The target is metal-sulfur cluster assembly factor.

Target sequence: MGEEAKGEEAIRKAIMEALSSVKDPEFGVDIVNLGLIYGVDIDIATKKANIRITMTTPTCPFAGQILMDVQEKLEKIEELDEIHVELVWDPPWSADMMSEEAKTMLGAL

Starting minibinder: SDYTFYALYQFAYYYILRRLRDEGASEREIEEMARDAATIAYRRAGNRNFFKVFKEIYRELAREWRRRR

In silico complex, binder last:
Amino acid sequence: MGEEAKGEEAIRKAIMEALSSVKDPEFGVDIVNLGLIYGVDIDIATKKANIRITMTTPTCPFAGQILMDVQEKLEKIEELDEIHVELVWDPPWSADMMSEEAKTMLGAL
Amino acid sequence: SDYTFYALYQFAYYYILRRLRDEGASEREIEEMARDAATIAYRRAGNRNFFKVFKEIYRELAREWRRRR
């Protein structure tokens, strides 16, 4: 594993940890376990990251709070100069995207 | 899309609320600033760059609001 790959892995871990601390108030489950993170793209050379995120519904009343928490947590990652958050709606979220832990906690299994 | 702007407007509202409510901004002032800042930022930057542009616009609008109070 090269030096750049180790640096990217550390940054990815920091991003996922930050995102795991953000809960969806409707479900009481963090947005990673809920399956809202569709992707994390890191460009080490430019120190930029793009996070693709969705909501459980297109009219989620907590979207603003979730996005605020995401922005605040990710801003603390000093290894990145620029972090972009992109809302995506395809594929539409479904309960199947939840982790097994989240499904068990919410009784979906 | 309308869904994207709806979520981004909600973000703008909470961003401004947390910063200006303690400075005496009314609910109406916060809503108007959020609508204005989110609309301008979305038109200029779209989905991906919204947050960076929004913060720049917010800073200008907040400065103007503070001047007039």

Every structure and outcome here is a computed prediction about the interface, not a measurement.

## Mutant 1

The binder changes are R18→E and N49→F. R18, in helix 1, forms a salt bridge with target E72, and the loop residue N49 hydrogen-bonds to target H84.

The mutant ranks higher and becomes the current lead. F49 lies against H84, although binder R48 loses its backbone hydrogen bond to that histidine. E18 puts a like charge near E72, so the aromatic contact is the easier explanation, but neither change is tested alone.

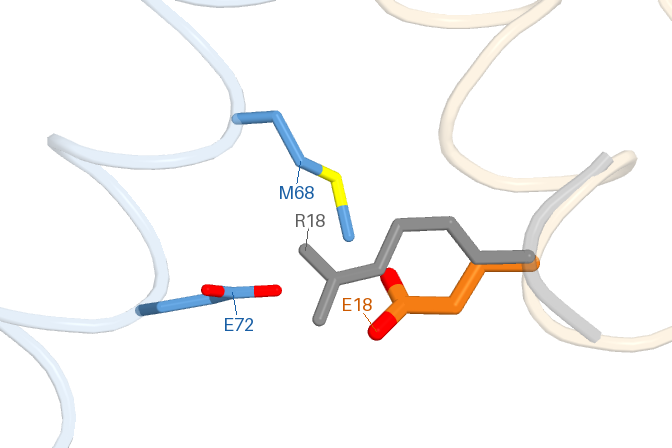
R18→E near target M68 and E72, with the old side chain gray, the new one orange and target residues blue. Here and below, any dashes link polar atoms that lie close in one sampled model; the text follows the consensus of the predictions, so the two can differ.

## Mutant 2

Next come N47→R and F51→L. Loop residue N47 touches target E86 and L87 and hydrogen-bonds to the L87 backbone. F51, in helix 3, rests on target L67, Q71 and V85.

This pair ranks far lower. R47 has only a backbone hydrogen bond with L87, and L51 reaches only Q71. Binder T4 and L8 also lose L87, suggesting that the hydrophobic center of the interface loosens.

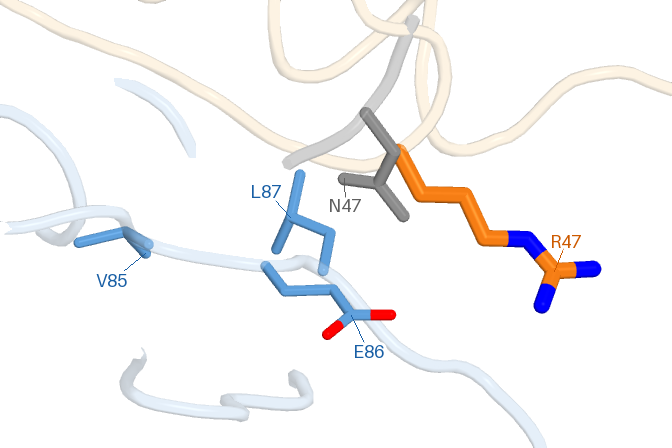
N47→R beside target V85, E86 and L87.

## Mutant 3

R48→H and F49→H alter the binder loop. R48 contacts target N50 and H84 and forms a salt bridge with E86, while F49 leans on H84.

The predicted effect is negative. Both histidines touch H84, and H48 hydrogen-bonds to N50, but the E86 salt bridge is gone. A shorter, mostly neutral histidine probably serves that acid less well.

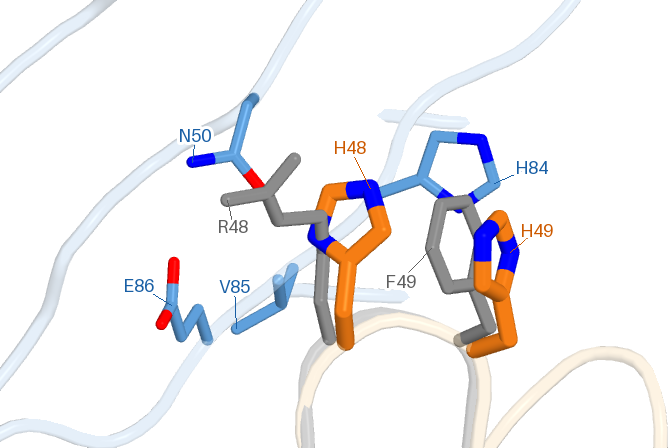
R48→H and F49→H with target N50, H84, V85 and E86.

## Mutant 4

A7→L accompanies F51→L. Binder A7, in helix 1, only grazes target A63, G64, L67 and L87, while F51 covers L67, Q71 and V85.

The result ranks much worse, and the binder cannot be placed reliably. Crowding at position 7, lost coverage at 51, or both could be responsible.

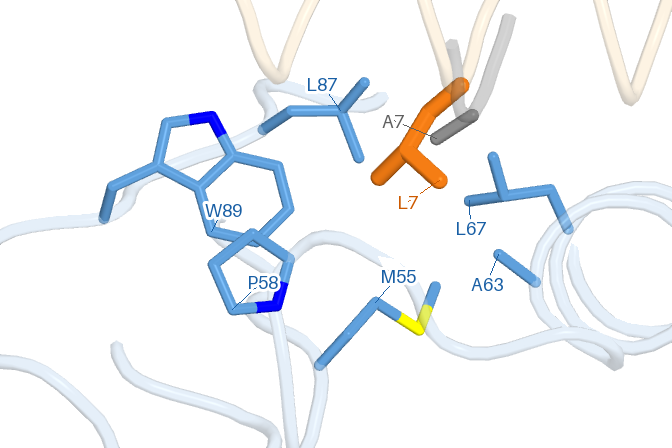
A7→L among target M55, A63, L67, L87 and W89.

## Mutant 5

Here the changes are F11→H and K55→R. Binder F11 sits against target L67, M68 and Q71, and binder K55 forms a salt bridge with target E75.

The mutant ranks far below the current lead, with no dependable bound structure. Arginine preserves the charge, so a polar histidine facing leucine and methionine is the more natural suspect, though unproven.

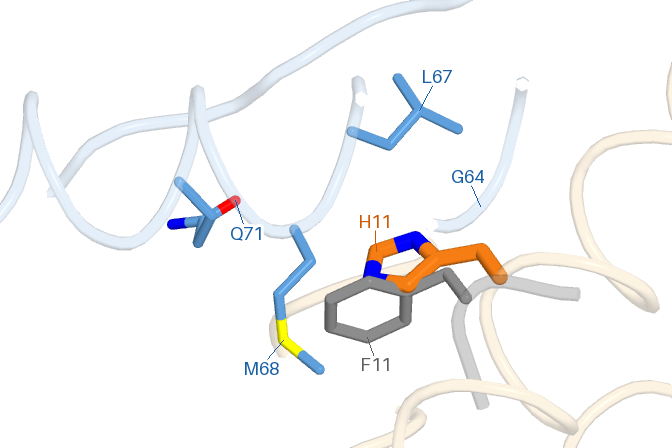
F11→H facing target G64, L67, M68 and Q71.

## Mutant 6

A7→T is paired with R19→M. Binder A7 brushes the target patch around L67 and L87, and R19 makes only slight contact with target M68.

The predicted effect is strongly negative, and the binding position is uncertain. Branched, polar threonine may fit poorly in the space alanine occupies.

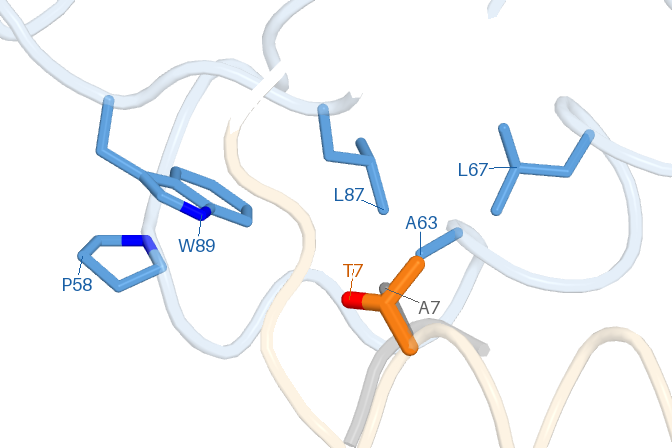
A7→T near target A63, L67 and L87, laid onto the current lead's pose.

## Mutant 7

This mutant combines A7→L with Y14→E. A7 lightly meets the same patch, while binder Y14 lies over target G64 and Q65.

It ranks much lower. L7 reaches target M55, A63, L87 and W89, E14 touches G64 and M68, and binder R48 loses H84. Added hydrophobic contact does not guarantee a better fit, and leucine may be displacing the helix.

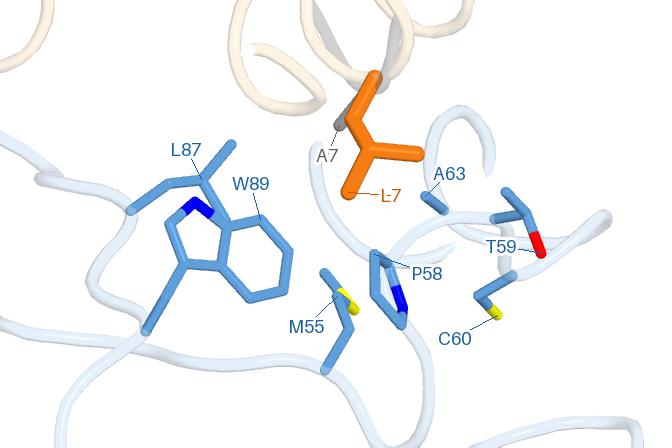
A7→L with target M55, A63, L87 and W89.

## Mutant 8

A7→R and R19→Y replace two lightly engaged binder residues, the first near target L67 and L87, the second near M68.

The pair ranks far worse and yields no trustworthy complex. A long, charged arginine would be hard to bury in the largely nonpolar space around position 7.

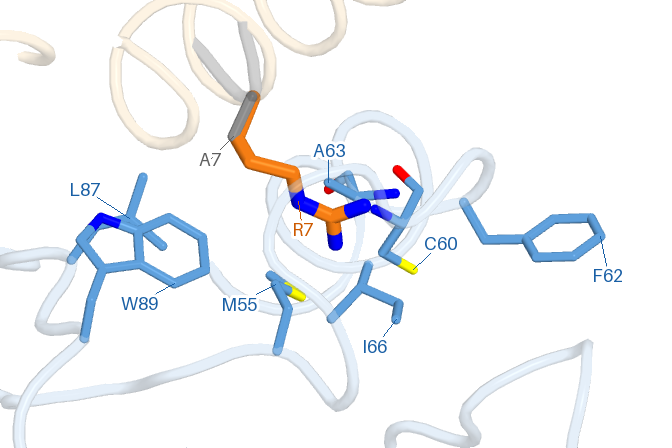
A7→R near target M55, F62, I66 and W89, laid onto the current lead's pose.

## Mutant 9

Y14→H and F51→L replace the binder rings that cover target G64 and Q65, and L67, Q71 and V85, respectively.

The mutant falls far down the ranking. H14 merely skims Q65, and L51 retains only Q71. The binder loop gains backbone hydrogen bonds to the target, but T4 and L8 again lose L87. That recurring loss suggests leucine cannot support the arrangement that phenylalanine does.

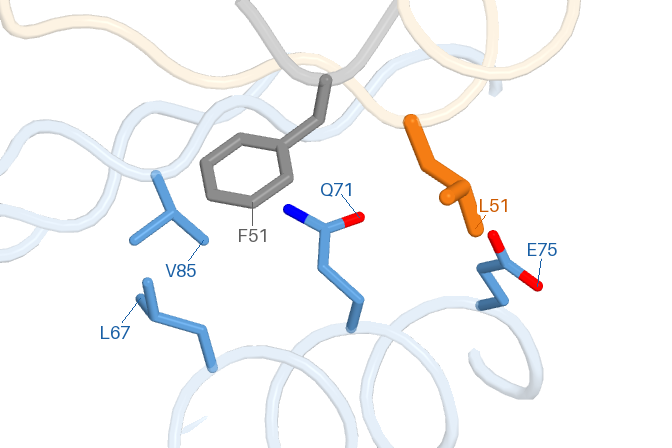
F51→L opposite target L67, Q71, E75 and V85.

## Mutant 10

The changes are L17→R and F49→G. Binder L17 has no consistent target contact, and F49 rests on target H84.

The ranking is about the same, so the current lead stays. R17 finds no lasting partner, G49 hardly reaches H84, and binder R48 gains a hydrogen bond to target N50. The ring at 49 appears dispensable here, which weakens it as the explanation for mutant 1.

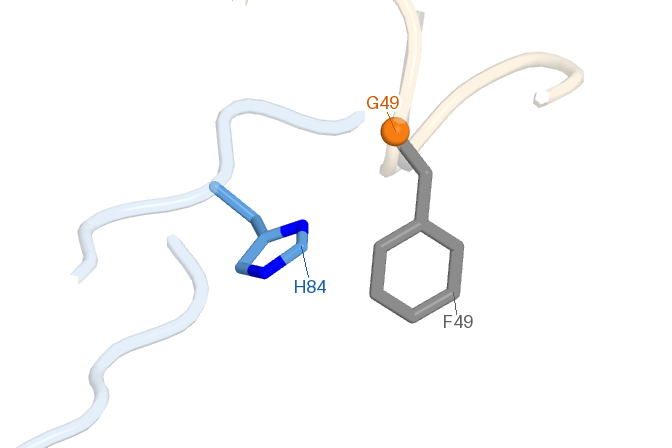
F49→G next to target H84.

## Mutant 11

Y3→F comes with Q10→A. Binder Y3 contacts target P58 and W89, and Q10 hydrogen-bonds to the backbone of target C60 and G64.

The predicted effect is large and negative. F3 keeps the tyrosine's contacts, whereas A10 just brushes G64. Since alanine's side chain cannot hydrogen-bond, losing the link to the target backbone is the likelier cause.

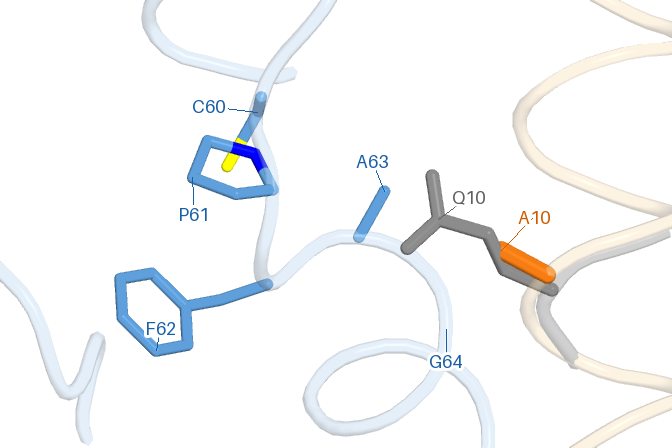
Q10→A beside target residues C60 through G64.

## Mutant 12

F51→P and K55→V both fall in helix 3, where F51 meets target L67, Q71 and V85 and K55 pairs with target E75.

This mutant ranks much worse, and its placement is unreliable. Proline removes the aromatic ring and may disturb the helix, while valine cannot form a salt bridge.

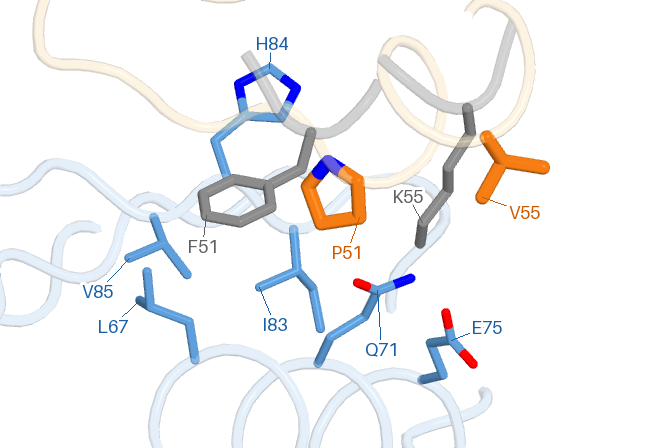
F51→P and K55→V with target L67, Q71, E75 and V85.

## Mutant 13

Y14→E now appears with I16→V. Binder Y14 covers target G64 and Q65, and I16 has no regular contact with the target.

The mutant ranks better and takes over as the current lead, carrying both changes forward. E14 touches only G64, V16 stays off the interface, and binder Q10 loses its bond to G64. These contacts do not explain the gain. Still, with glutamate tolerated here, A7→L looks the likelier problem in mutant 7.

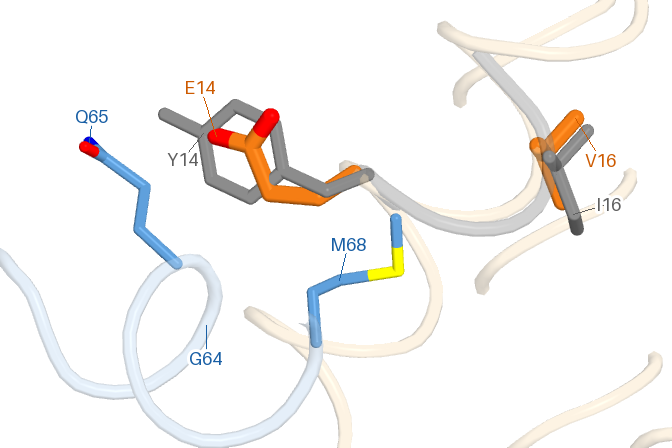
Y14→E near target G64, Q65 and M68.

## Mutant 14

A7→N joins R48→L. Binder A7 grazes target A63, L67 and L87, and R48 lies along target N50 and E86.

The pair ranks far lower, with no credible docking arrangement. Asparagine brings a larger polar group to a hydrophobic patch, and leucine removes a positive charge beside an acid. Either could hurt.

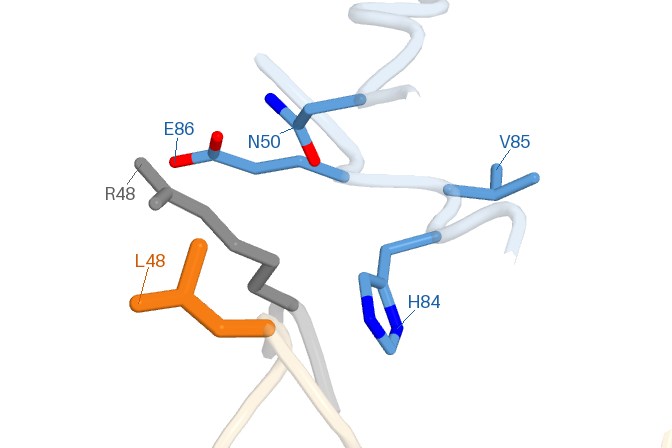
R48→L by target N50, H84 and E86, laid onto the current lead's pose.

## Mutant 15

F11→Y adds a hydroxyl to the binder ring touching target L67, M68 and Q71. E14→D shortens the side chain touching target G64.

The mutant ranks lower. Y11 preserves the ring's contacts, but D14 meets M68 instead of G64, and binder Y15 loses M68. Aspartate, which suits helices less well than glutamate, may be unsettling this stretch.

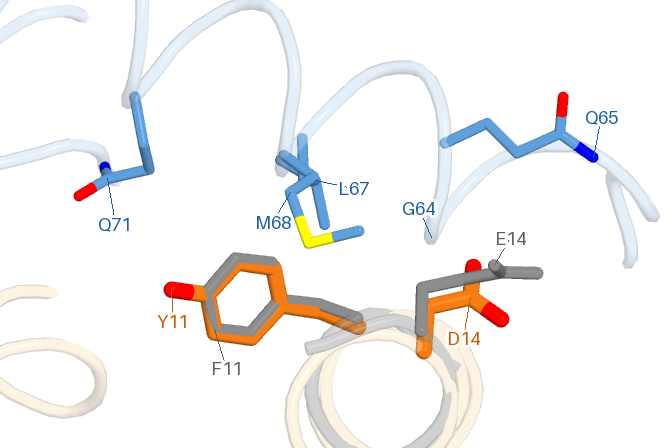
F11→Y and E14→D with target G64, L67, M68 and Q71.

## Mutant 16

F49→G and F51→I remove the binder rings on target H84 and on L67, Q71 and V85.

The predicted effect is sharply negative, leaving the binding mode unresolved. Glycine at 49 was tolerated in mutant 10, so suspicion falls on isoleucine, which probably cannot span the phenylalanine's patch.

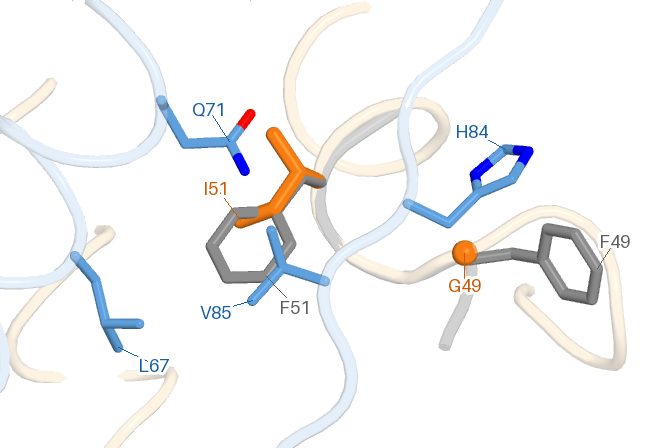
F51→I and F49→G near target L67, Q71, H84 and V85, laid onto the current lead's pose.

## Mutant 17

The changes are Y6→K and K55→V. Binder Y6 rests on target T59, while K55 hydrogen-bonds to target Q71 and forms the E75 salt bridge.

This design ranks far worse. Neither new residue keeps steady hold of the target. Binder Q10 gains bonds to the backbone of target A63 and G64, apparently too little to compensate.

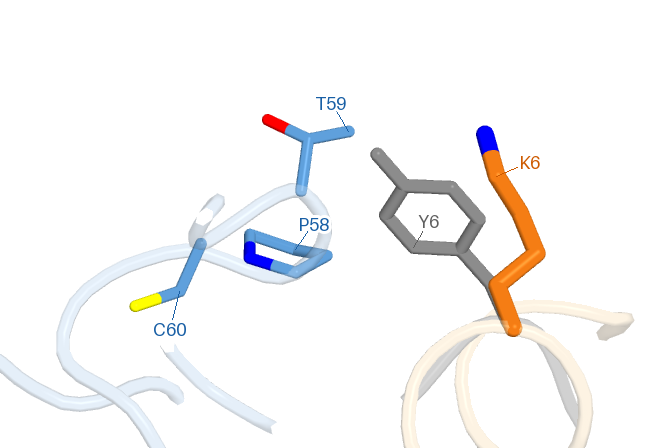
Y6→K beside target P58, T59 and C60.

## Mutant 18

Q10→R is combined with F11→Y. Binder Q10 hydrogen-bonds to the target C60 backbone, and F11 contacts target L67, M68 and Q71.

The ranking is essentially unchanged, and neither change is kept. R10 lies against target P61 and hydrogen-bonds to its backbone, Y11 maintains the ring's contacts, and binder A7 settles onto target L87. Arginine seems able to take over glutamine's role as a donor.

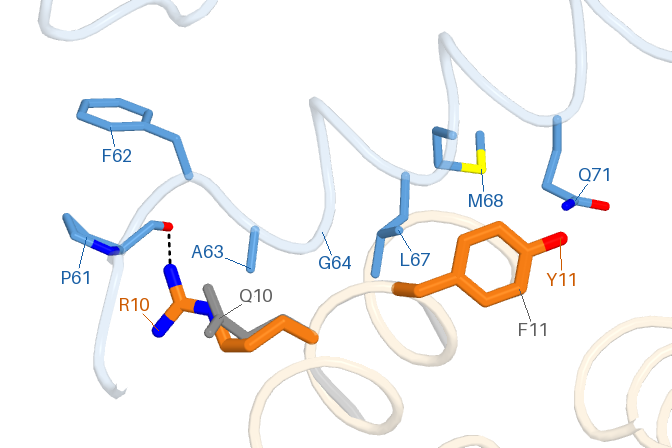
Q10→R and F11→Y with target P61, G64, L67, M68 and Q71.

## What the target wants

The best design is mutant 13, which carries Y14→E, I16→V, R18→E and N49→F. It ranks far higher than the start, with a confidently predicted interface.

Final sequence: SDYTFYALYQFAYEYVLERLRDEGASEREIEEMARDAATIAYRRAGNRFFFKVFKEIYRELAREWRRRR

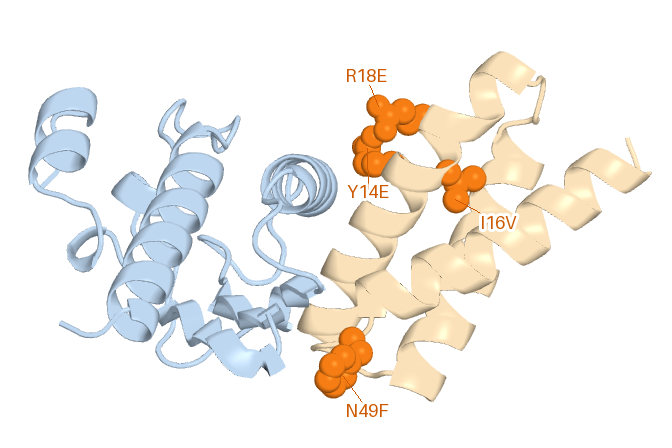
The final complex, with the target pale blue, the binder pale orange and the changed side chains as orange spheres.

Because changes came in pairs, each position's preference is an inference. The predictions favor phenylalanine at binder position 51 and phenylalanine or perhaps tyrosine at 11, covering target L67, M68, Q71 and V85. Alanine is favored at 7, with T4, L8 and N47 gathered around target L87.

Around this center, they favor aromatic rings at binder 3 and 6 against target P58, W89 and T59, and a long hydrogen-bond donor at 10 for the backbone of target C60 or P61. Binder R48 and K55 suit target E86 and E75, while K52, never varied, pairs with E82. Glutamate is accepted at 14 and 18, and position 49 appears forgiving.

The changes to avoid are larger residues at 7, nonaromatic residues at 51, and removal of the donor at 10 or the charge at 55. Every mutant carrying one of these ranks far lower.